User: What is the target?

Advisor: It is a bacterial protein of the glutaredoxin family, and the binder is a 124-residue nanobody. Structures and binding effects alike are computed here, with none measured.

User: Here is the target sequence: MQQGNERVVVYGADWCGVTTGTLRHLDQIGVPYDYVDVDQDAAASQWVKDQNKGKELKPTLDIEGEVLSAPRDYMLDDALKRHGILA

And the starting nanobody: QVQLQESGGGLVQPGGSLRLSCAASGRTSSILGMGWFRQAPGKGREFVASIDGDDGSTDYTDSVKGRFTISRDNAKNTMYLQMNNLKPEDTATYYCARSGRLKFSRSEESVRHWGQGTQVTVSS

Modelled complex:
């Protein structure tokens, strides 16, 4: 689900430490993103569940159509490189 | 999408106080940085104050330190700028700004969403 103007979209919740940790990593490596709070967006919440066999895993990332659920930083960096977002 | 609406501007005498509000609506989040910029007639837009989303750290341009206080009420999705001891040089249009990052940069290029602006005029 593409939302906003950035090549990376992060679906998560403000209270979720894994979500915040992923956002901090993206900030540190200089990768822009759109952040969607699934607690305030029922359609996004449902979309996240649809990607994860009914579970609202946080964070869920959409990188130009590739969906990663709670990826570790190295997995996220690998995906960003495959999409030409990270050098 | 996110919309930002400023309020609380007006005309005030030197030494007076105003409290600006910025109400956020739409897909808002308290973990992204927010701040204020201002623009006087014929000048560029300059950074005033910010509050980081992740730890609430604040930053101020030198000319407002000790006089302005930024704060945030996450339950109301509202940010405030308390402006005390106002001076004629504080006259400007004040813009609410929301970052796409946890920490708010002083650069306006990092701003993802702008408010429409509210006028502050400090005059006798």

Where is the site?

Advisor: It spans a helix, a strand and nearby loops of the target, though the starting nanobody has no reliably predicted position there. Numbering runs sequentially along each chain, without an antibody scheme. Each step is compared with the working design, meaning the best so far.

User: Before I order Ser29Thr, does it hurt binding?

Advisor: Yes, predicted binding suffers. Threonine keeps the hydroxyl at this CDR1 position and adds a methyl branch. Neither version docks convincingly, so no contact explains the loss.

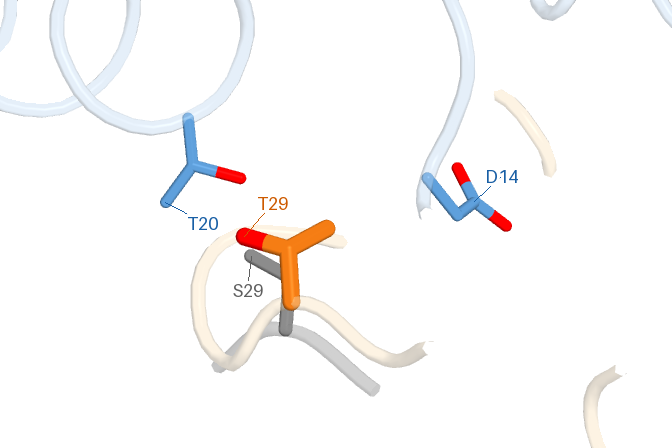
Ser29Thr near target Asp14 and Thr20, with the old binder laid onto the new pose, the old side chain gray, the new one orange and target residues blue. In every panel, a dashed line is a polar contact in that particular model; the text goes by what most predictions agree on, which may be fewer bonds.

User: Would you class Ser29Asp as affinity-enhancing, affinity-reducing or neutral?

Advisor: Affinity-reducing, by prediction. This puts a negative charge at the same CDR1 position, and the placement stays uncertain. Ser29 remains.

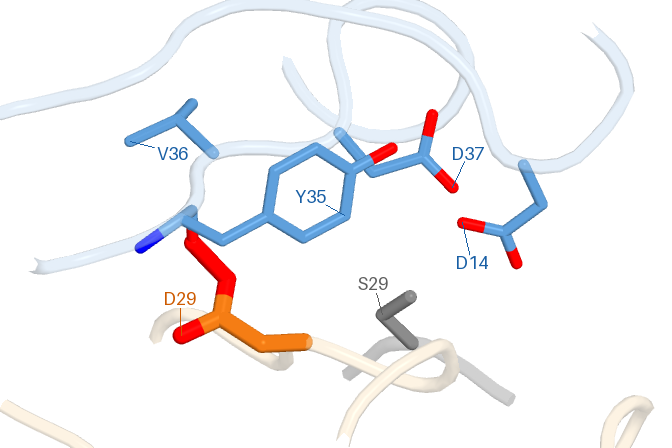
Ser29Asp with target Asp14, Tyr35, Val36 and Asp37.

User: Relative to the working design, should Leu102Phe raise or lower binding?

Advisor: Lower it, most likely. This CDR3 side chain stays hydrophobic but becomes larger and aromatic. With no dependable model of either complex, the cause is unclear.

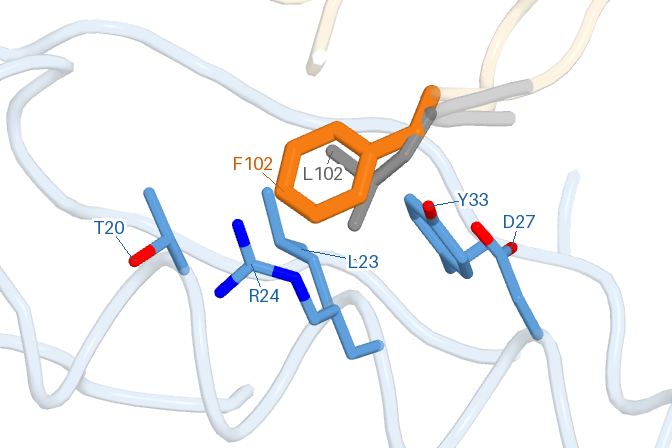
Leu102Phe with target Thr20, Leu23, Arg24, Asp27 and Tyr33.

User: With Ile31Tyr, would you call the binder stronger or weaker?

Advisor: Weaker, in the prediction. A branched aliphatic side chain in CDR1 gives way to a bulky ring with a hydroxyl, and the nanobody still finds no definite position.

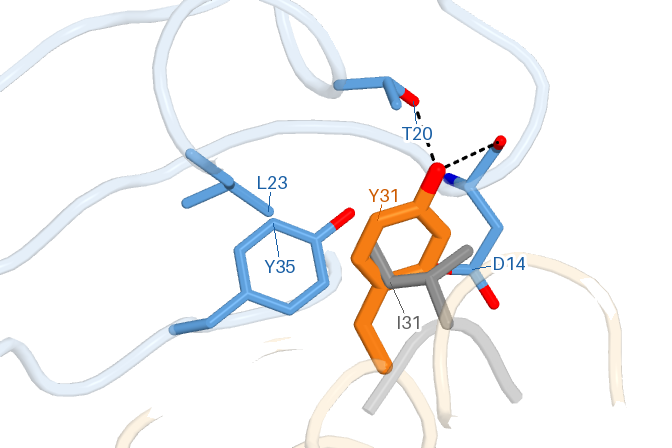
Ile31Tyr with target Asp14, Thr20, Leu23 and Tyr35.

User: Does Thr28Tyr hurt binding?

Advisor: Yes, it is predicted to. Tyrosine offers CDR1 more surface for packing, but the docking is unresolved before and after, so I cannot say what the ring meets.

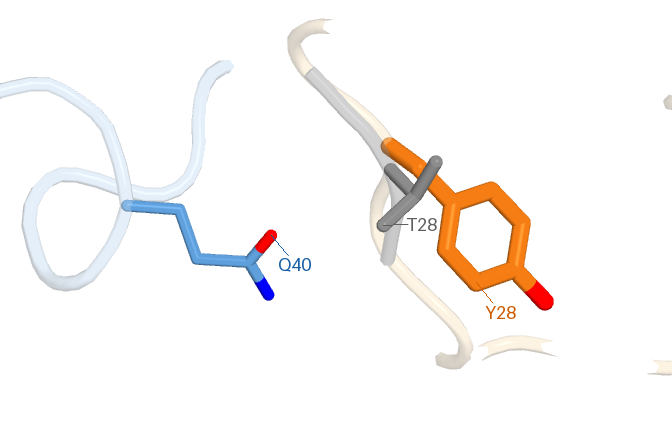
Thr28Tyr with target Gln40.

User: How would you classify Ile31Pro?

Advisor: As affinity-reducing in the model. Proline restricts the CDR1 backbone and removes an amide hydrogen, but there is no trustworthy interface to interpret. The starting sequence is still the working design.

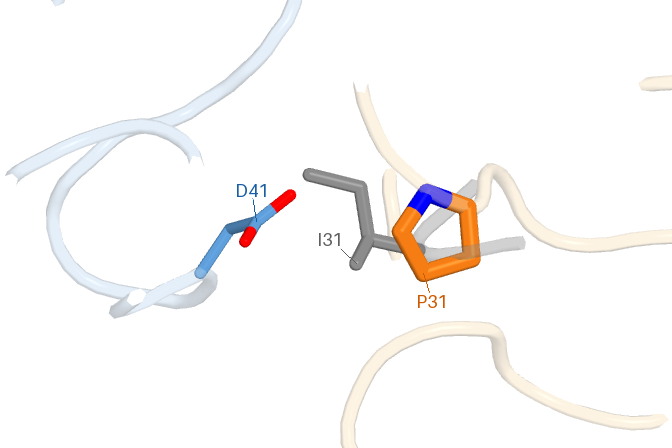
Ile31Pro near target Asp41, with the old binder laid onto the new pose.

User: Is Ser29Gly expected to raise or lower binding?

Advisor: Raise it, most likely, and the nanobody now docks with confidence. Gly29 only grazes target Asp14, Asp37 and Gln40, so its own contacts hardly explain the gain. Losing the side chain may let CDR1 bend or approach more closely, which would fit the poorer results with threonine and aspartate. Gly29 joins the working design.

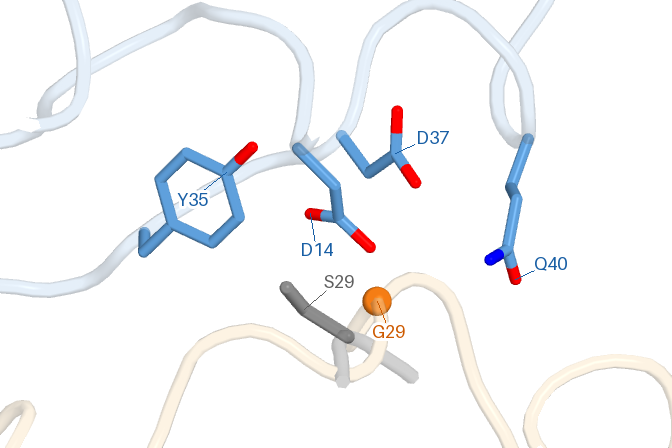
Ser29Gly with target Asp14, Tyr35, Asp37 and Gln40.

User: On that background, does Thr28Tyr make a stronger or weaker binder?

Advisor: Stronger, as predicted. Thr28 makes only glancing contact with Tyr35 on the target's strand, whereas Tyr28 packs against it, plausibly helped by its broad aromatic face. The same change lost ground with Ser29 present, so its value seems to depend on how the loop is seated. Tyr28 is kept.

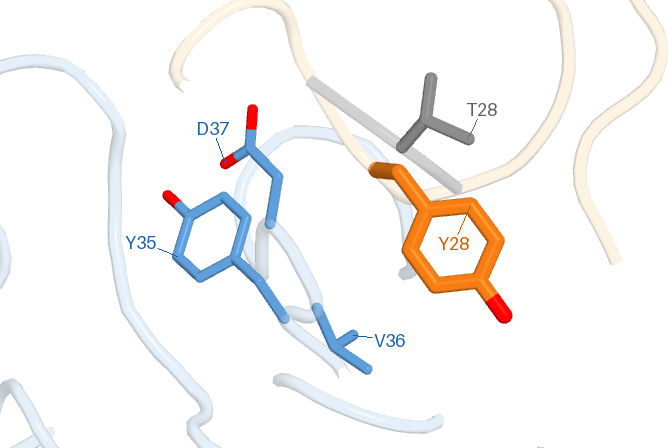
Thr28Tyr with target Tyr35, Val36 and Asp37.

User: Would Leu102Arg hurt binding?

Advisor: Yes, predicted binding suffers badly. The binder's Leu102 rests against Leu23 and Arg24 on the target's helix, while its backbone hydrogen-bonds to Asp27. With arginine, the docking becomes unreliable. A positive charge probably suits neither the nonpolar Leu23 nor the positive Arg24.

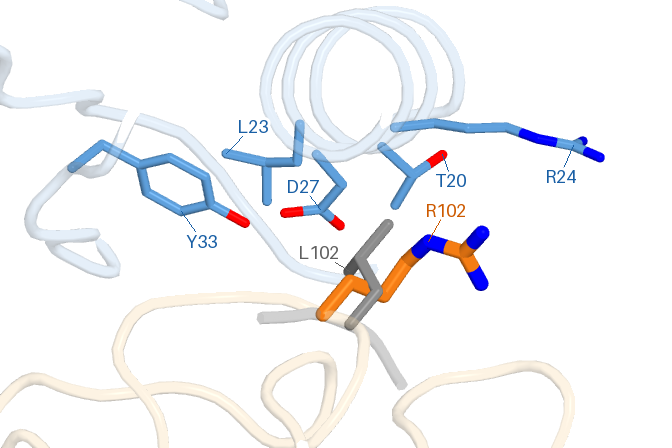
Leu102Arg with target Thr20, Leu23, Arg24, Asp27 and Tyr33.

User: Is Leu102Ala enhancing, reducing or neutral?

Advisor: Strongly affinity-reducing, by prediction, and again the complex loses its defined arrangement. Alanine adds no charge and could still make the backbone bond, but is probably too short to cover target Leu23 and Arg24. Given the earlier phenylalanine result, leucine's size and shape appear to matter along with its hydrophobicity. Leu102 stays.

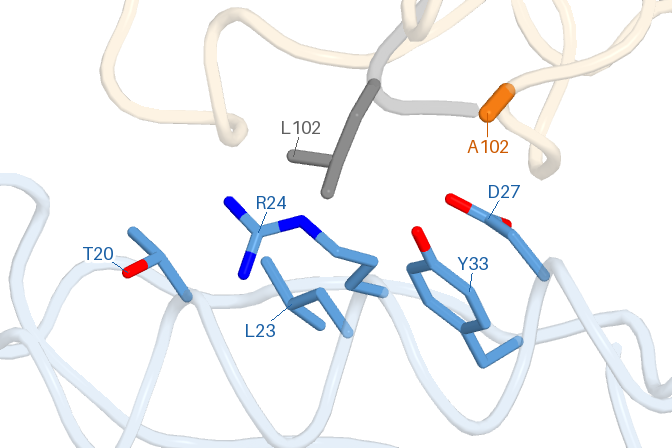
Leu102Ala with target Thr20, Leu23, Arg24, Asp27 and Tyr33.

User: Which way should Gly29Leu move binding?

Advisor: Sharply down, most likely. Glycine lies lightly against target Asp14, Asp37 and Gln40, and leucine leaves no convincing placement at all. Every side chain tried here fares worse than glycine, suggesting either very little room or a backbone shape that glycine adopts most easily.

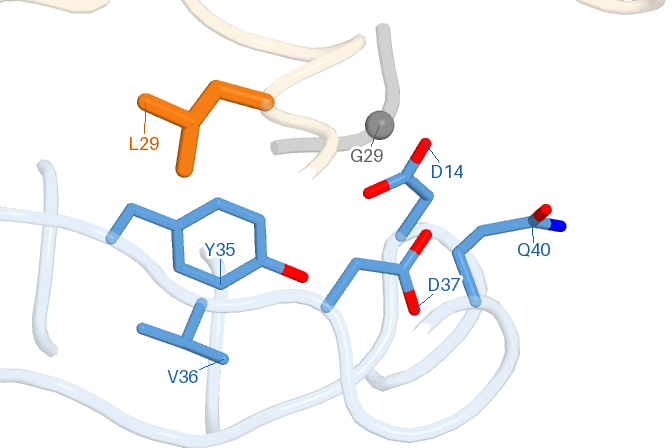
Gly29Leu with target Asp14, Tyr35, Val36, Asp37 and Gln40.

User: Would Arg27Tyr give a stronger or weaker binder?

Advisor: Weaker, the model says. Arg27 in CDR1 forms a salt bridge with target Asp41, hydrogen-bonds to Gln3, and packs against both of them and Val36. Tyrosine keeps the packing on Gln3 and Val36 and a backbone-to-backbone hydrogen bond with Asp37, but loses the Asp41 contacts and the bond to Gln3. The binder's Leu32 gains packing against target Tyr35, which apparently cannot make up for those polar interactions.

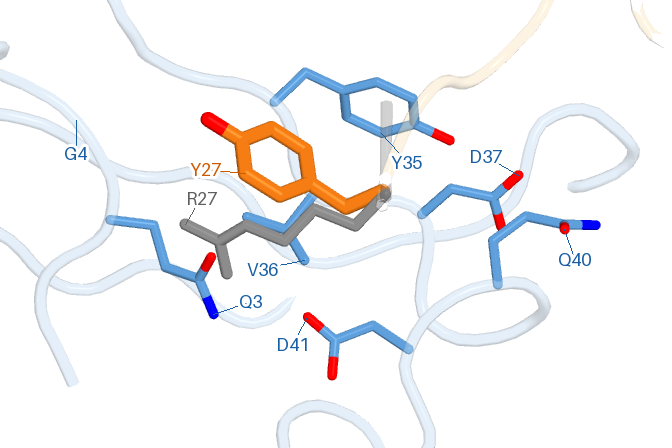
Arg27Tyr with target Gln3, Gly4, Tyr35, Val36, Asp37, Gln40 and Asp41.

User: Before Arg112Ser goes on an order, does it cost any binding?

Advisor: Yes, a loss is predicted. Arg112 in CDR3 makes salt bridges with target Glu6 and Asp34, while serine holds no lasting contact. This acidic pair seems to call for a long, positive side chain, so the arginine stays.

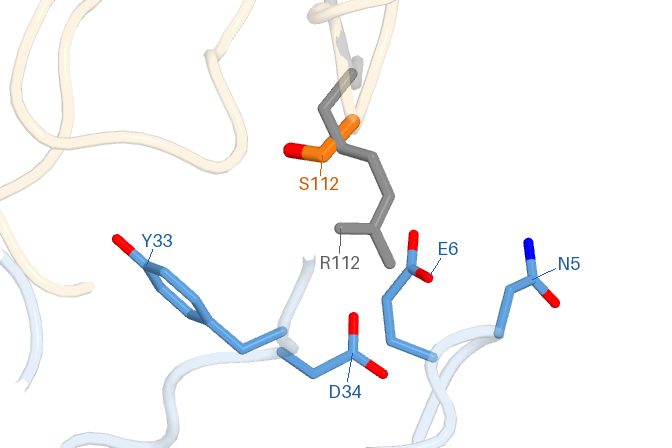
Arg112Ser with target Asn5, Glu6, Tyr33 and Asp34.

User: Which class does Ser30Asn fall into?

Advisor: Affinity-enhancing, by prediction. Ser30 in CDR1 hydrogen-bonds to target Asp14 through both its backbone and its side chain, and Asn30 keeps only the backbone bond. The contacts therefore do not explain the gain, though asparagine might suit the local turn of the loop. Asn30 is carried forward.

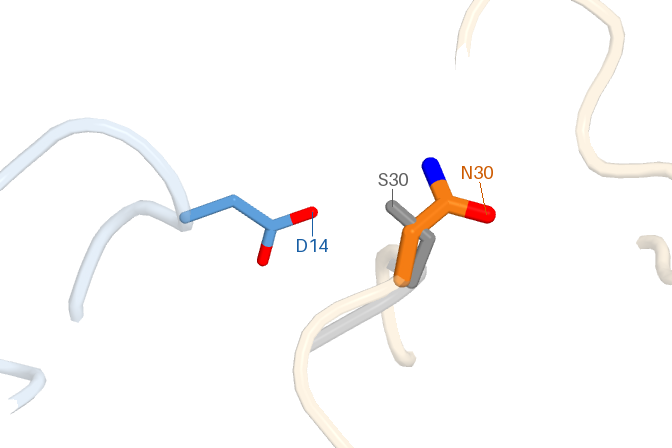
Ser30Asn with target Asp14.

User: Would you expect Asn30Tyr to raise or lower binding?

Advisor: Lower it, most likely by a lot. The backbone bond to target Asp14 survives, and the ring adds packing against that residue, so the loss is not obvious from the contacts. A bulky ring might hinder the carboxylate's access to water or strain the loop. The working design keeps Asn30.

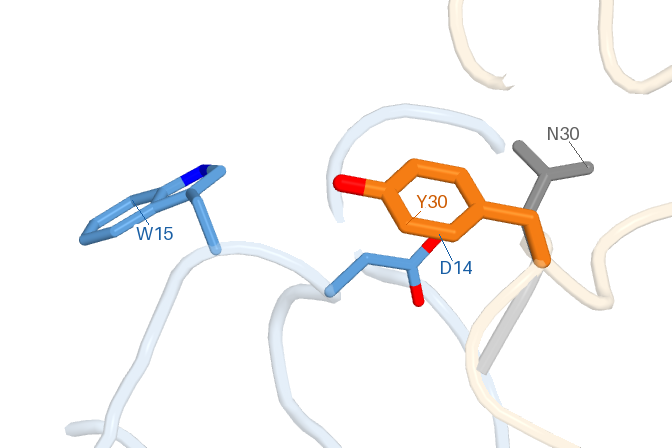
Asn30Tyr with target Asp14 and Trp15.

User: Is the binder stronger or weaker with Ser110Asp?

Advisor: Stronger, in the prediction. Neither serine nor aspartate at this CDR3 position stays in touch with the target, so no direct contact accounts for it. An effect on the loop's own shape is possible but unproven. Asp110 enters the working design.

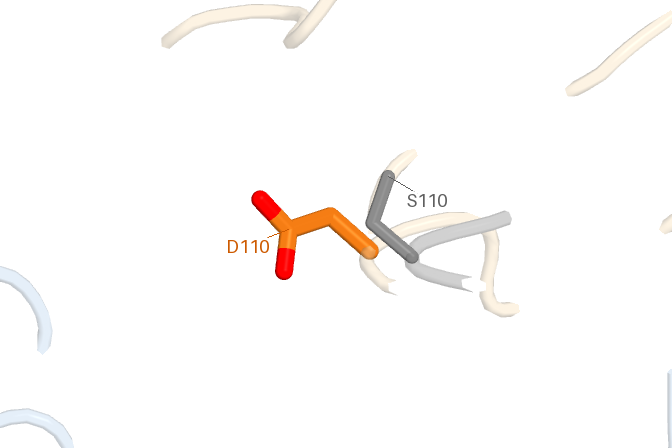
Ser110Asp, with no target residue close enough to be drawn.

User: And does Arg27Gly hurt binding?

Advisor: Yes, predicted binding drops. Glycine preserves the backbone bond with target Asp37 but gives up the salt bridge with Asp41, and the binder's neighboring Gly26 loses its backbone hydrogen bond to target Gln40. Both replacements for Arg27 remove that salt bridge and both do worse, which suggests the charge matters. Arg27 remains.

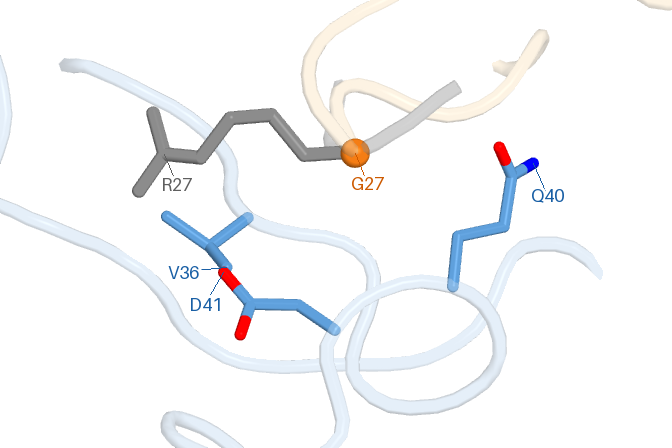
Arg27Gly with target Val36, Gln40 and Asp41.

User: Which design comes out best overall?

Advisor: The one combining Ser29Gly, Thr28Tyr, Ser30Asn and Ser110Asp. It is predicted to bind far better than the start, with a confidently modelled interface.

Its sequence is: QVQLQESGGGLVQPGGSLRLSCAASGRYGNILGMGWFRQAPGKGREFVASIDGDDGSTDYTDSVKGRFTISRDNAKNTMYLQMNNLKPEDTATYYCARSGRLKFSRSEEDVRHWGQGTQVTVSS

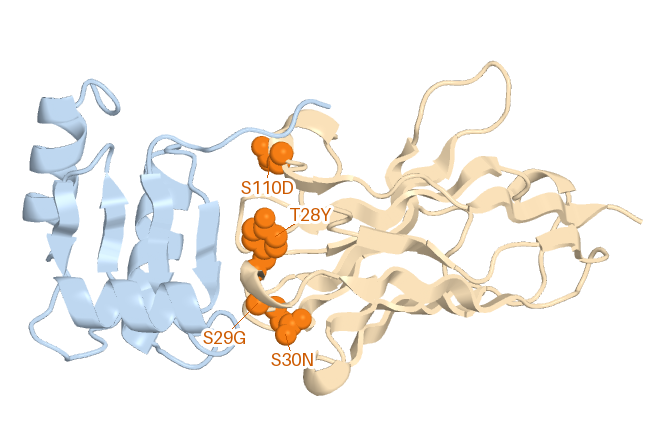
The whole final complex, with the target pale blue, the binder pale orange and the side chains that differ from the start as orange spheres.

User: So what does this target want from a binder?

Advisor: The predictions favor hydrophobic packing on its helix, along with arginines that reach its acidic residues. In CDR3, Leu102 covers target Leu23 and Arg24 and bonds through its backbone to Asp27. Arg101 forms a salt bridge with that same Asp27, and the Gly100 backbone bonds to target Tyr33, though neither binder position was varied. Arg112 pairs with target Glu6 and Asp34, and also hydrogen-bonds to the Gly4 backbone.

In CDR1, Arg27 pairs with target Asp41, and Ile31 packs against target Asp14, Thr20, Leu23 and Tyr35. The backbones of Gly26, Arg27 and Asn30 bond to target Gln40, Asp37 and Asp14 respectively, while framework Asn77 adds another bond to Gln40.

The predictions also favor glycine at binder position 29, tyrosine at 28 once that glycine is present, asparagine at 30 and aspartate at 110. Tyr28, Gly29 and Asp110 are not among the final model's main contacts, so their benefit may be partly indirect.

They argue against a side chain at binder position 29, a bulky ring at 30, removing the positive charge at 27 or 112, and making Leu102 small or charged. Phenylalanine at 102 and tyrosine or proline at 31 also look unfavorable, though these were tried only before the nanobody had a dependable position on the target.